# Mutational analysis of a minibinder against an ascorbate-specific PTS EIIA component

Target, the ascorbate-specific PTS system EIIA component from Bacilli: MLREQLQGNCQFLPMAETWQQAIETAAQPLLQKGIIQPSYIQAMIQNVIDNGNYIIILPKIAMPHARPELGSNGVGISFMKLEQPVLFPKEEPVEQFFVLASDSPDGHLELMADLAEILSDVDLYEMLLNIQTEEALLALVEE

Starting minibinder, 65 residues: MKKMTREERKFIKARVVKGLSNIFYMDNKDDDYKDSPSDETLEKQYKVLKNLAKKHGIDIDDFLQ

This is the structural model for those sequences.
């Protein structure tokens, strides 16, 4: 499931100017494919402003998402890794972004569950910290 | 290549369960939702957390109130 959803949706970049720009850039594959609207990107940014850093699931790893009615037309996930971490509010560094989109209130639960299982496998998490290509990421999520 | 210590590895396992629990809690708040989450959605979220915690020997009651 994750492999199929992530294929063609990965970016590896040196840095981002701000955490807002990082979310915007990470979401671009979903925007370009028509899965989300620009308003969804703004909703994800506003969500961090309003509700804090709860989308940072692990040190350096965030799962940005928002409610579907704010601009999501489908189910999708994108990935971005920054070589240089960007600071979220309260100076929390983030270098990896899994942007999640769904078209229903619980449409992304399966994606979140699959991703959380991978991140809880410490060997896979350690490998994730060192990947540099989409091919390496796809191989990792396949196990 | 970054290598984690044994204690960092133990911390990561617990942190994922806590992190996902916080995400579900924040997503379930009704401030901007049209409807509260359904009982089916809440049960699915609980099963996900329960299974993840069980896989790693973590007591889920430590993260739920």
């Amino acid at each position: 499931m994750l492999r199929e959803q992530l294929q063609g949706n990965c970016q590896f970049l040196p840095m981002a100017e701000t955490w807002q720009q990082a979310i915007e850039t990470a979401a671009q594959p979903l925007l370009q494919k028509g899965i989300i609207q620009p308003s969804y990107i703004q909703a994800m940014i506003q969500n961090v402003i309003d509700n804090g850093n709860y989308i940072i699931i692990l040190p350096k790893i965030a799962m940005p998402h928002a409610r579907p009615e704010l601009g999501s037309n489908g189910v999708g996930i994108s990935f971005m890794k920054l070589e240089q971490p960007v600071l979220f509010p309260k100076e929390e560094p983030v270098e990896q972004f899994f942007v999640l989109a769904s078209d229903s209130p619980d449409g992304h639960l399966e994606l979140m569950a699959d991703l959380a299982e991978i991140l809880s496998d410490v060997d896979l998490y350690e490998m994730l910290l060192n990947i540099q290509t989409e091919e390496a990421l796809l191989a990792l999520v396949e196990e | 290549m970054k290598k984690m210590t044994r204690e960092e590895r133990k911390f990561i396992k617990a942190r994922v369960v806590k992190g996902l629990s916080n995400i579900f809690y924040m997503d379930n708040k009704d401030d901007d939702y049209k409807d509260s989450p359904s009982d089916e959605t809440l049960e699915k979220q609980y099963k996900v957390l329960k299974n993840l915690a069980k896989k790693h020997g973590i007591d889920i009651d430590d993260f739920l109130q």

The site comprised a helical stretch of the target, from D106 to E126, and neighbouring loops bearing Y54, I57, L58, H65 and R67. Binder helix 1 ran from target V122 across these loops, while helix 2 followed the target from D106 to S120.

All structures and binding outcomes described here were computed predictions, not measurements. Each variant was built from and compared with the reference, the best design up to that point. Below, target residues are labelled as such, and all others belong to the binder.

## 1. R9Q+D27G+Q45E+L52M

R9Q+D27G+Q45E+L52M ranked far worse than the starting design and could not be placed reliably on the target. Originally, R9 formed salt bridges with target D123 and E126, D27 hydrogen-bonded to target H65, and Q45 and L52 rested on target L109 and A116, respectively. Losing the polar anchors may have mattered, but no mutation was isolated.

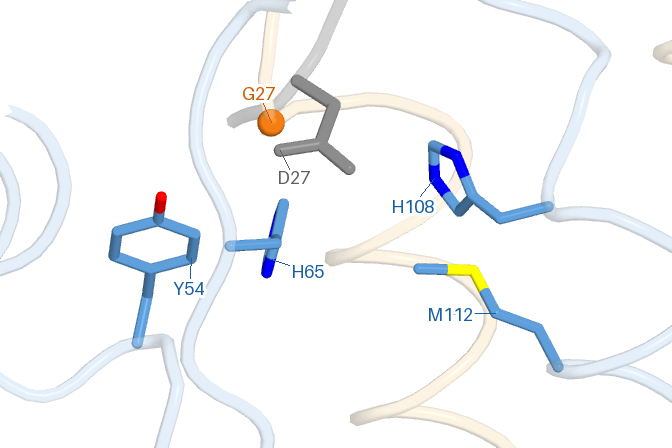
D27G, with the old side chain gray, the new one orange, and target Y54, H65, H108 and M112 blue. Dashes in these pictures mark polar contacts in a single prediction; some don't hold up in repeat predictions, and the text doesn't count them.

## 2. M4Y

M4Y improved the modelled interface and was carried forward. In the N-terminal loop, methionine had contacted target V122, Y125 and E126, with a backbone hydrogen bond to the last. Tyrosine gave up target Y125 but kept the other partners, also hydrogen-bonding to the glutamate. A ring with a polar tip may suit this mixed greasy and acidic patch.

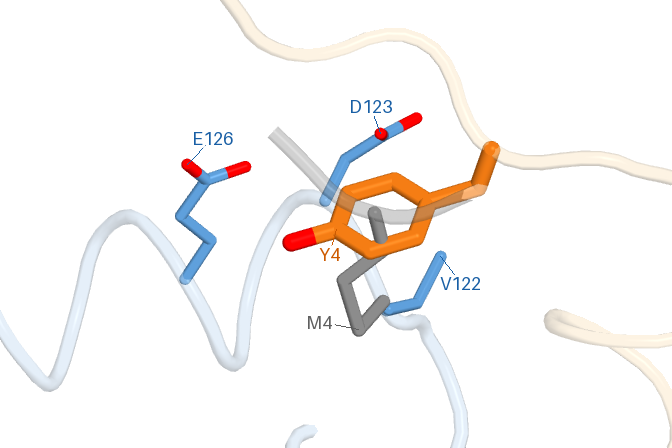
M4Y beside target V122, D123 and E126, with the old binder superimposed on the new pose.

## 3. R9K+K13R+R15I+K34F

R9K+K13R+R15I+K34F was predicted to be strongly deleterious. K9 lacked arginine's salt bridge to target D123, and I15 retained target L58 but not P59. Position 13 still met target S120, while loop position 34 had no stable partner before or after. Lysine's shorter reach at position 9 was one possible cause.

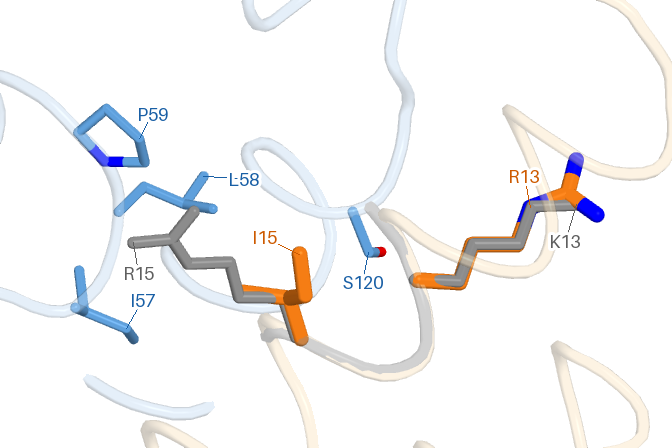
R15I and K13R near target I57, L58, P59 and S120.

## 4. D35E

D35E ranked far worse, leaving the binding mode uncertain. This loop aspartate had made no persistent contact with the target, so the contacts did not explain the large effect.

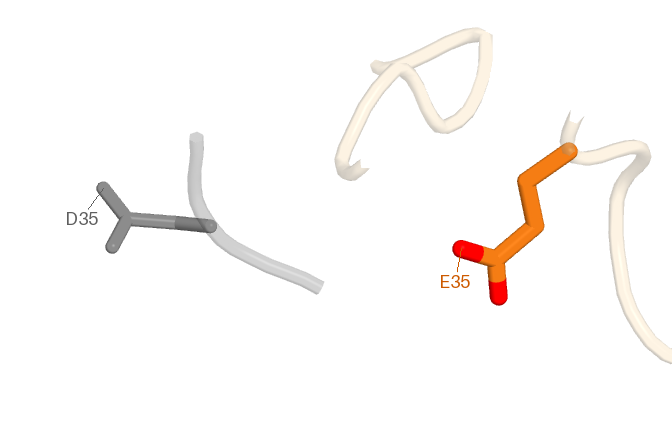
D35E superimposed on the earlier pose, with no target residue close enough to show.

## 5. V16P

V16P was expected to reduce affinity. Proline occupied valine's place against target L58, A116, L119 and S120, but I12 and K13 lost target S120, and R15 lost target P59. Lacking a backbone amide hydrogen, proline probably distorted helix 1.

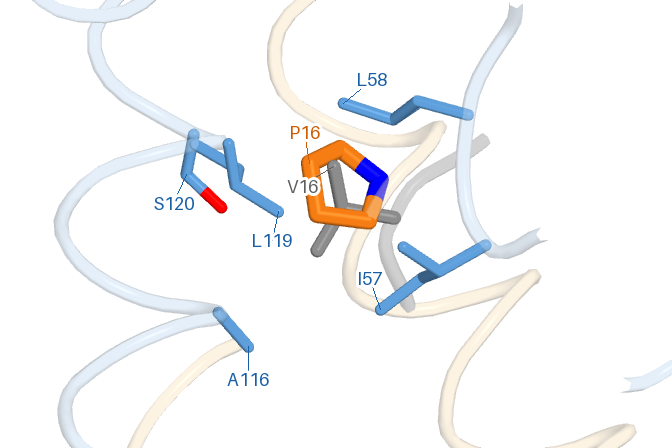
V16P among target I57, L58, A116, L119 and S120.

## 6. R15L+F24L+K44L+Q45A

The modelled interface deteriorated with R15L+F24L+K44L+Q45A. L15 no longer reached target P59, and L24 only grazed target L109, against which phenylalanine had packed, although A45 kept its contact there. L44 remained beside target D106 but could not form lysine's salt bridge. Both the missing charge pair and the thinner packing may have contributed.

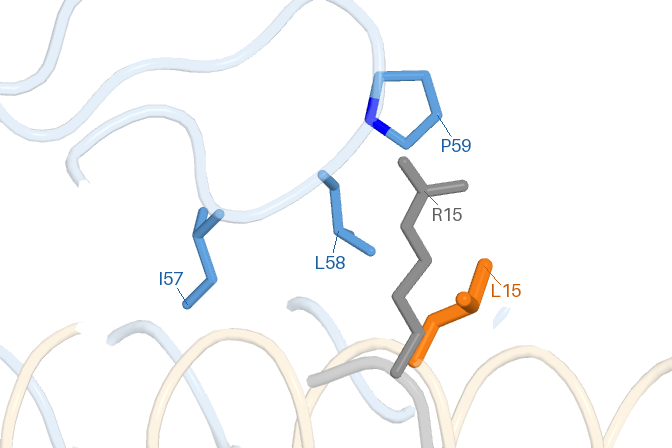
R15L near target I57, L58 and P59.

## 7. Y4N

Y4N ranked worse. Asparagine still touched target V122 and hydrogen-bonded to target E126, but no longer packed against the glutamate, and I12 and K13 lost target S120. This suggested that tyrosine's ring contributed something a hydrogen bond alone could not.

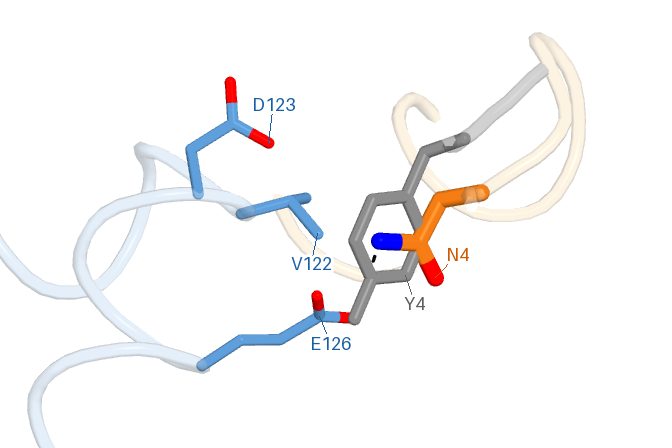
Y4N beside target V122, D123 and E126.

## 8. I12H

I12H was predicted to be beneficial and entered the reference. From helix 1, isoleucine had contacted target S120 and V122. Histidine kept both, added target L58 and Y125, and hydrogen-bonded to the backbone of target L119. Its ring apparently combined close packing with a polar interaction unavailable to isoleucine.

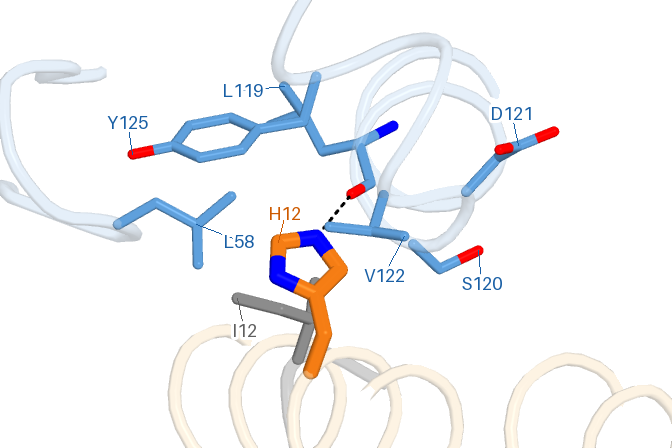
I12H among target L58, L119, S120, D121, V122 and Y125.

## 9. V48W

V48W ranked worse. Tryptophan sat on target A113, as valine had. Although L20 gained target I57, V16 lost target S120, I23 lost target I57, and D27 lost a hydrogen bond to target Y54. The bulky ring on helix 2 may have disturbed the seating of helix 1.

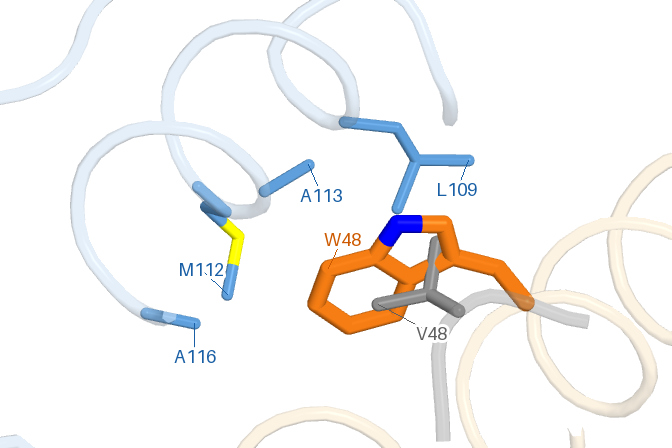
V48W facing target L109, M112, A113 and A116.

## 10. N28D

N28D was predicted to be neutral and was not retained. Neither side chain engaged the target consistently from this helix 1 position, which probably made the added charge unimportant.

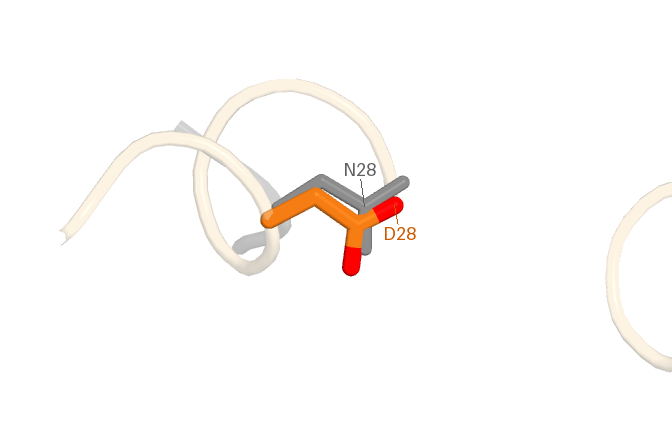
N28D, with no target residue near enough to be drawn.

## 11. R15E+G19N+M26I+I60V

R15E+G19N+M26I+I60V ranked better and became the reference. Where glycine had only brushed target I57, N19 packed against it and hydrogen-bonded to its backbone. I26 kept methionine's partners, target N51 and Y54. E15 relinquished target L58 and P59, and loop position 60 remained outside the interface. The new backbone bond was a plausible source of the gain, though the four effects could not be separated.

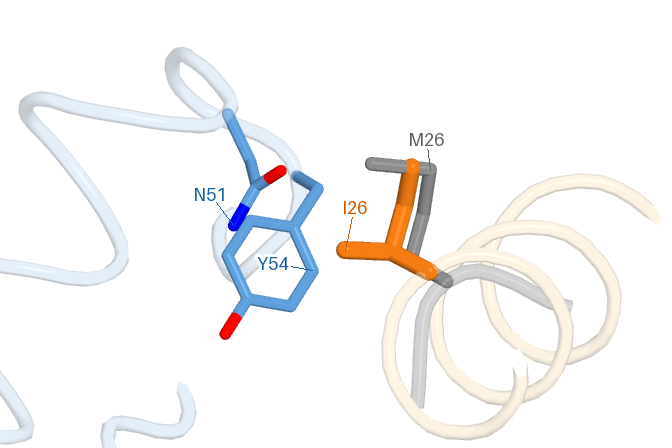
M26I against target N51 and Y54.

## 12. D30M

D30M left the ranking about the same and was set aside. The loop aspartate had formed a salt bridge with target R67, whereas methionine lay against target N47 and Y54. The new packing may have offset the lost charge pair.

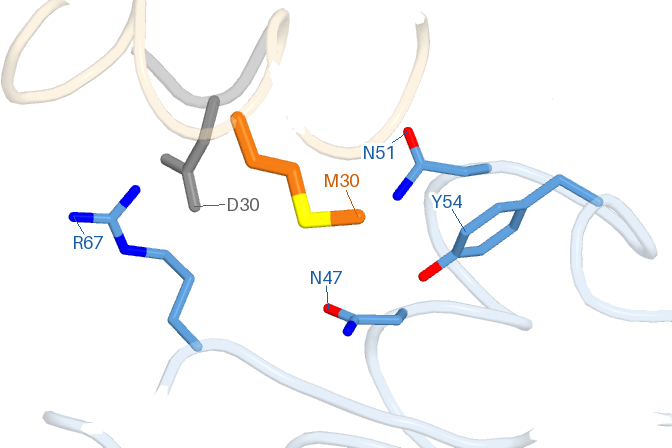
D30M near target N47, N51, Y54 and R67.

## 13. R9H+L52Y

R9H+L52Y was expected to reduce affinity. H9 stayed on target V122 without arginine's salt bridge to target D123, and Y52 exchanged target A116 and E117 for target S120. Either the shorter, largely uncharged histidine or the redirected ring could have been responsible.

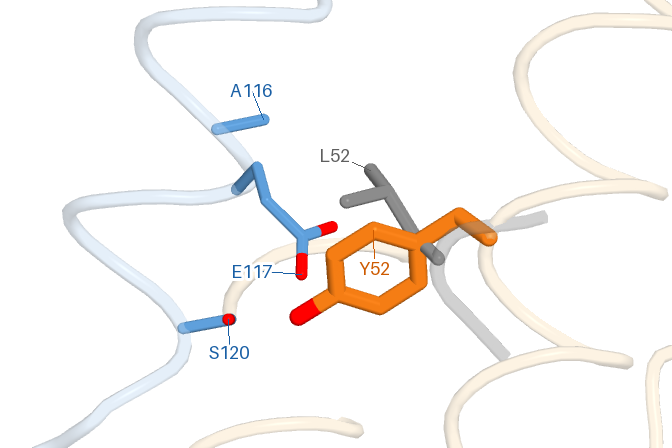
L52Y beside target A116, E117 and S120.

## 14. L20Q

With L20Q, the modelled interface deteriorated sharply. Leucine in helix 1 had only skimmed target I57, M63, M112 and A116, and glutamine's contacts were similarly light, so direct packing explained little. Placing a polar amide in these hydrophobic surroundings may have cost hydration without supplying a hydrogen-bond partner.

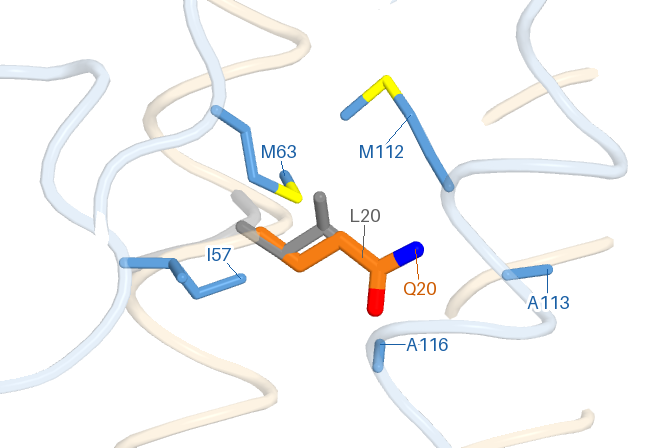
L20Q among target I57, M63, M112, A113 and A116.

## 15. K13A+V48I

K13A+V48I was expected to enhance affinity, and both mutations were kept. I48 retained target A113 and extended to target L109, while A13 largely withdrew from target S120. Along helix 2, K44, L52 and K55 gained packing against target L109, S120 and E117, respectively. Isoleucine's extra carbon may have improved the fit, although trimming K13 could also have helped.

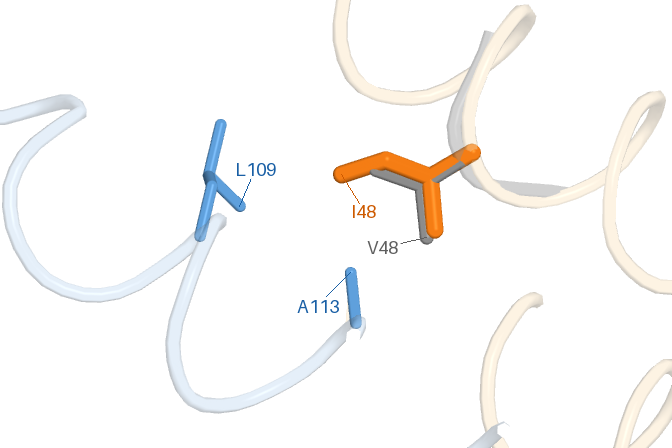
V48I against target L109 and A113.

## 16. L52V

L52V ranked about level with the reference and was not adopted. Leucine had spanned target A116, E117 and S120, while valine reached only the alanine. The two outer contacts therefore seemed dispensable.

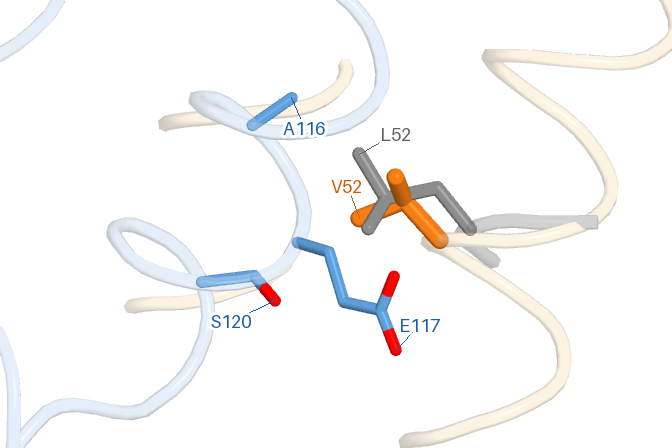
L52V near target A116, E117 and S120.

## 17. R9A+L52F

R9A+L52F was predicted to be deleterious. Alanine removed the salt bridge to target D123. F52 traded target S120 for target A113, and K55 lost its packing against target E117. As in variant 13, the loss of arginine could not be disentangled from the arrival of a ring at position 52.

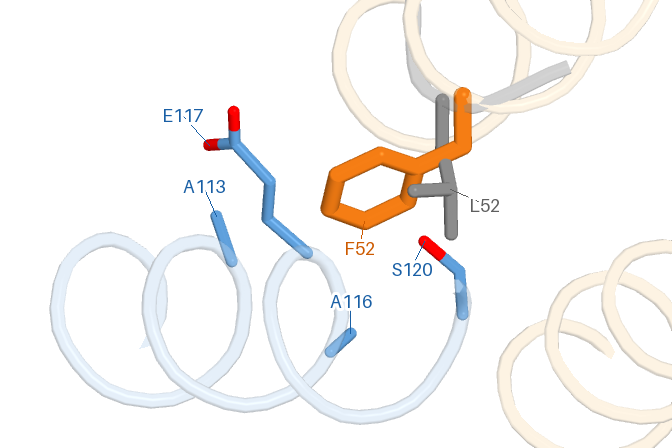
L52F facing target A113, A116, E117 and S120.

## 18. I23G

I23G ranked far worse. Isoleucine's contact with target Y54 disappeared and the binder shifted, moving Y4 from target V122 and E126 to target P59 and Y125. I23 probably helped hold helix 1 in register, and flexible glycine may also have weakened the helix itself.

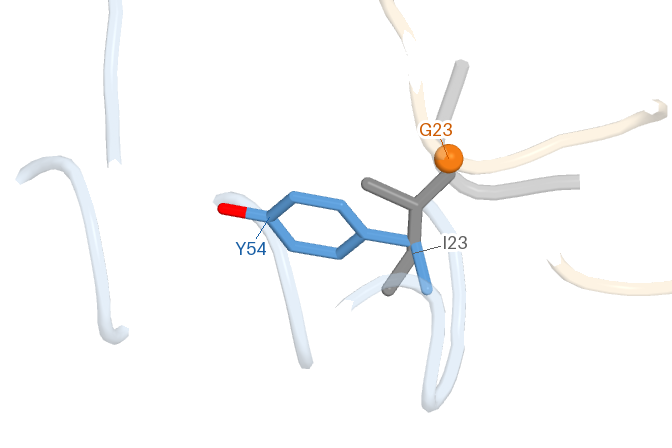
I23G beside target Y54, with the old binder superimposed on the new pose.

## 19. H12F+A13L+F24W+K44E

H12F+A13L+F24W+K44E was expected to reduce affinity greatly. F12 preserved histidine's packing but not its hydrogen bond to target L119, and E44 replaced a salt bridge with a like charge near target D106. L13 pressed on target S120, which L52 and H56 lost, and W24 added target M112. The polar losses plausibly outweighed the added packing.

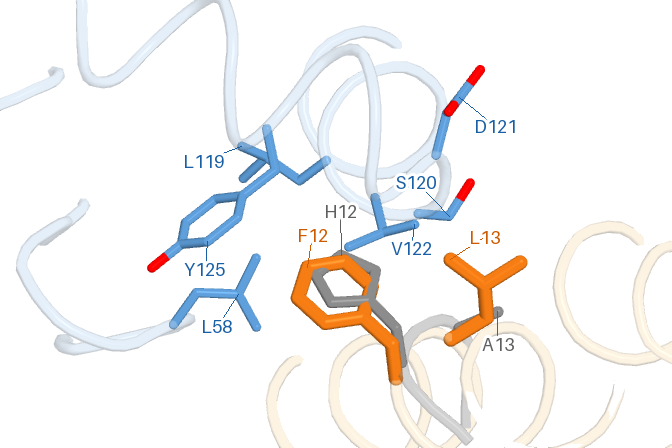
H12F and A13L among target L58, L119, S120, D121, V122 and Y125.

## Final design and target preferences

Variant 15 was the best design and ranked far better than the start, carrying M4Y+I12H+K13A+R15E+G19N+M26I+V48I+I60V. Its interface was predicted with confidence.

Final sequence: MKKYTREERKFHAAEVVKNLSNIFYIDNKDDDYKDSPSDETLEKQYKILKNLAKKHGIDVDDFLQ

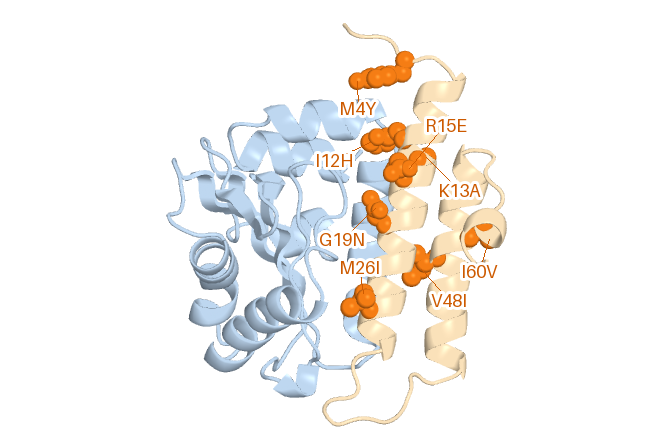
The final complex, with the target pale blue, the binder pale orange, and side chains that differ from the start as orange spheres.

The predictions favored a hydrophobic centre with side chains of moderate size: V16 against target L58 and A116, L20 over target I57 and M112, I23 on target Y54, and I48 on target L109 and A113. At position 52, leucine or valine sufficed.

Around this centre, they favored side chains that both packed and hydrogen-bonded. Single mutations supported Y4 at target E126 and H12 at the backbone of target L119. Support for N19 at the backbone of target I57, and for the salt bridges from R9 to target D123 and from K44 to target D106, came only from combined mutations.

The predictions argued against proline at 16, glutamine at 20, glycine at 23, tryptophan at 48 and, for no evident reason, glutamate at 35. Less certainly, they disfavored aromatic rings at 52 and the replacement of R9 or K44.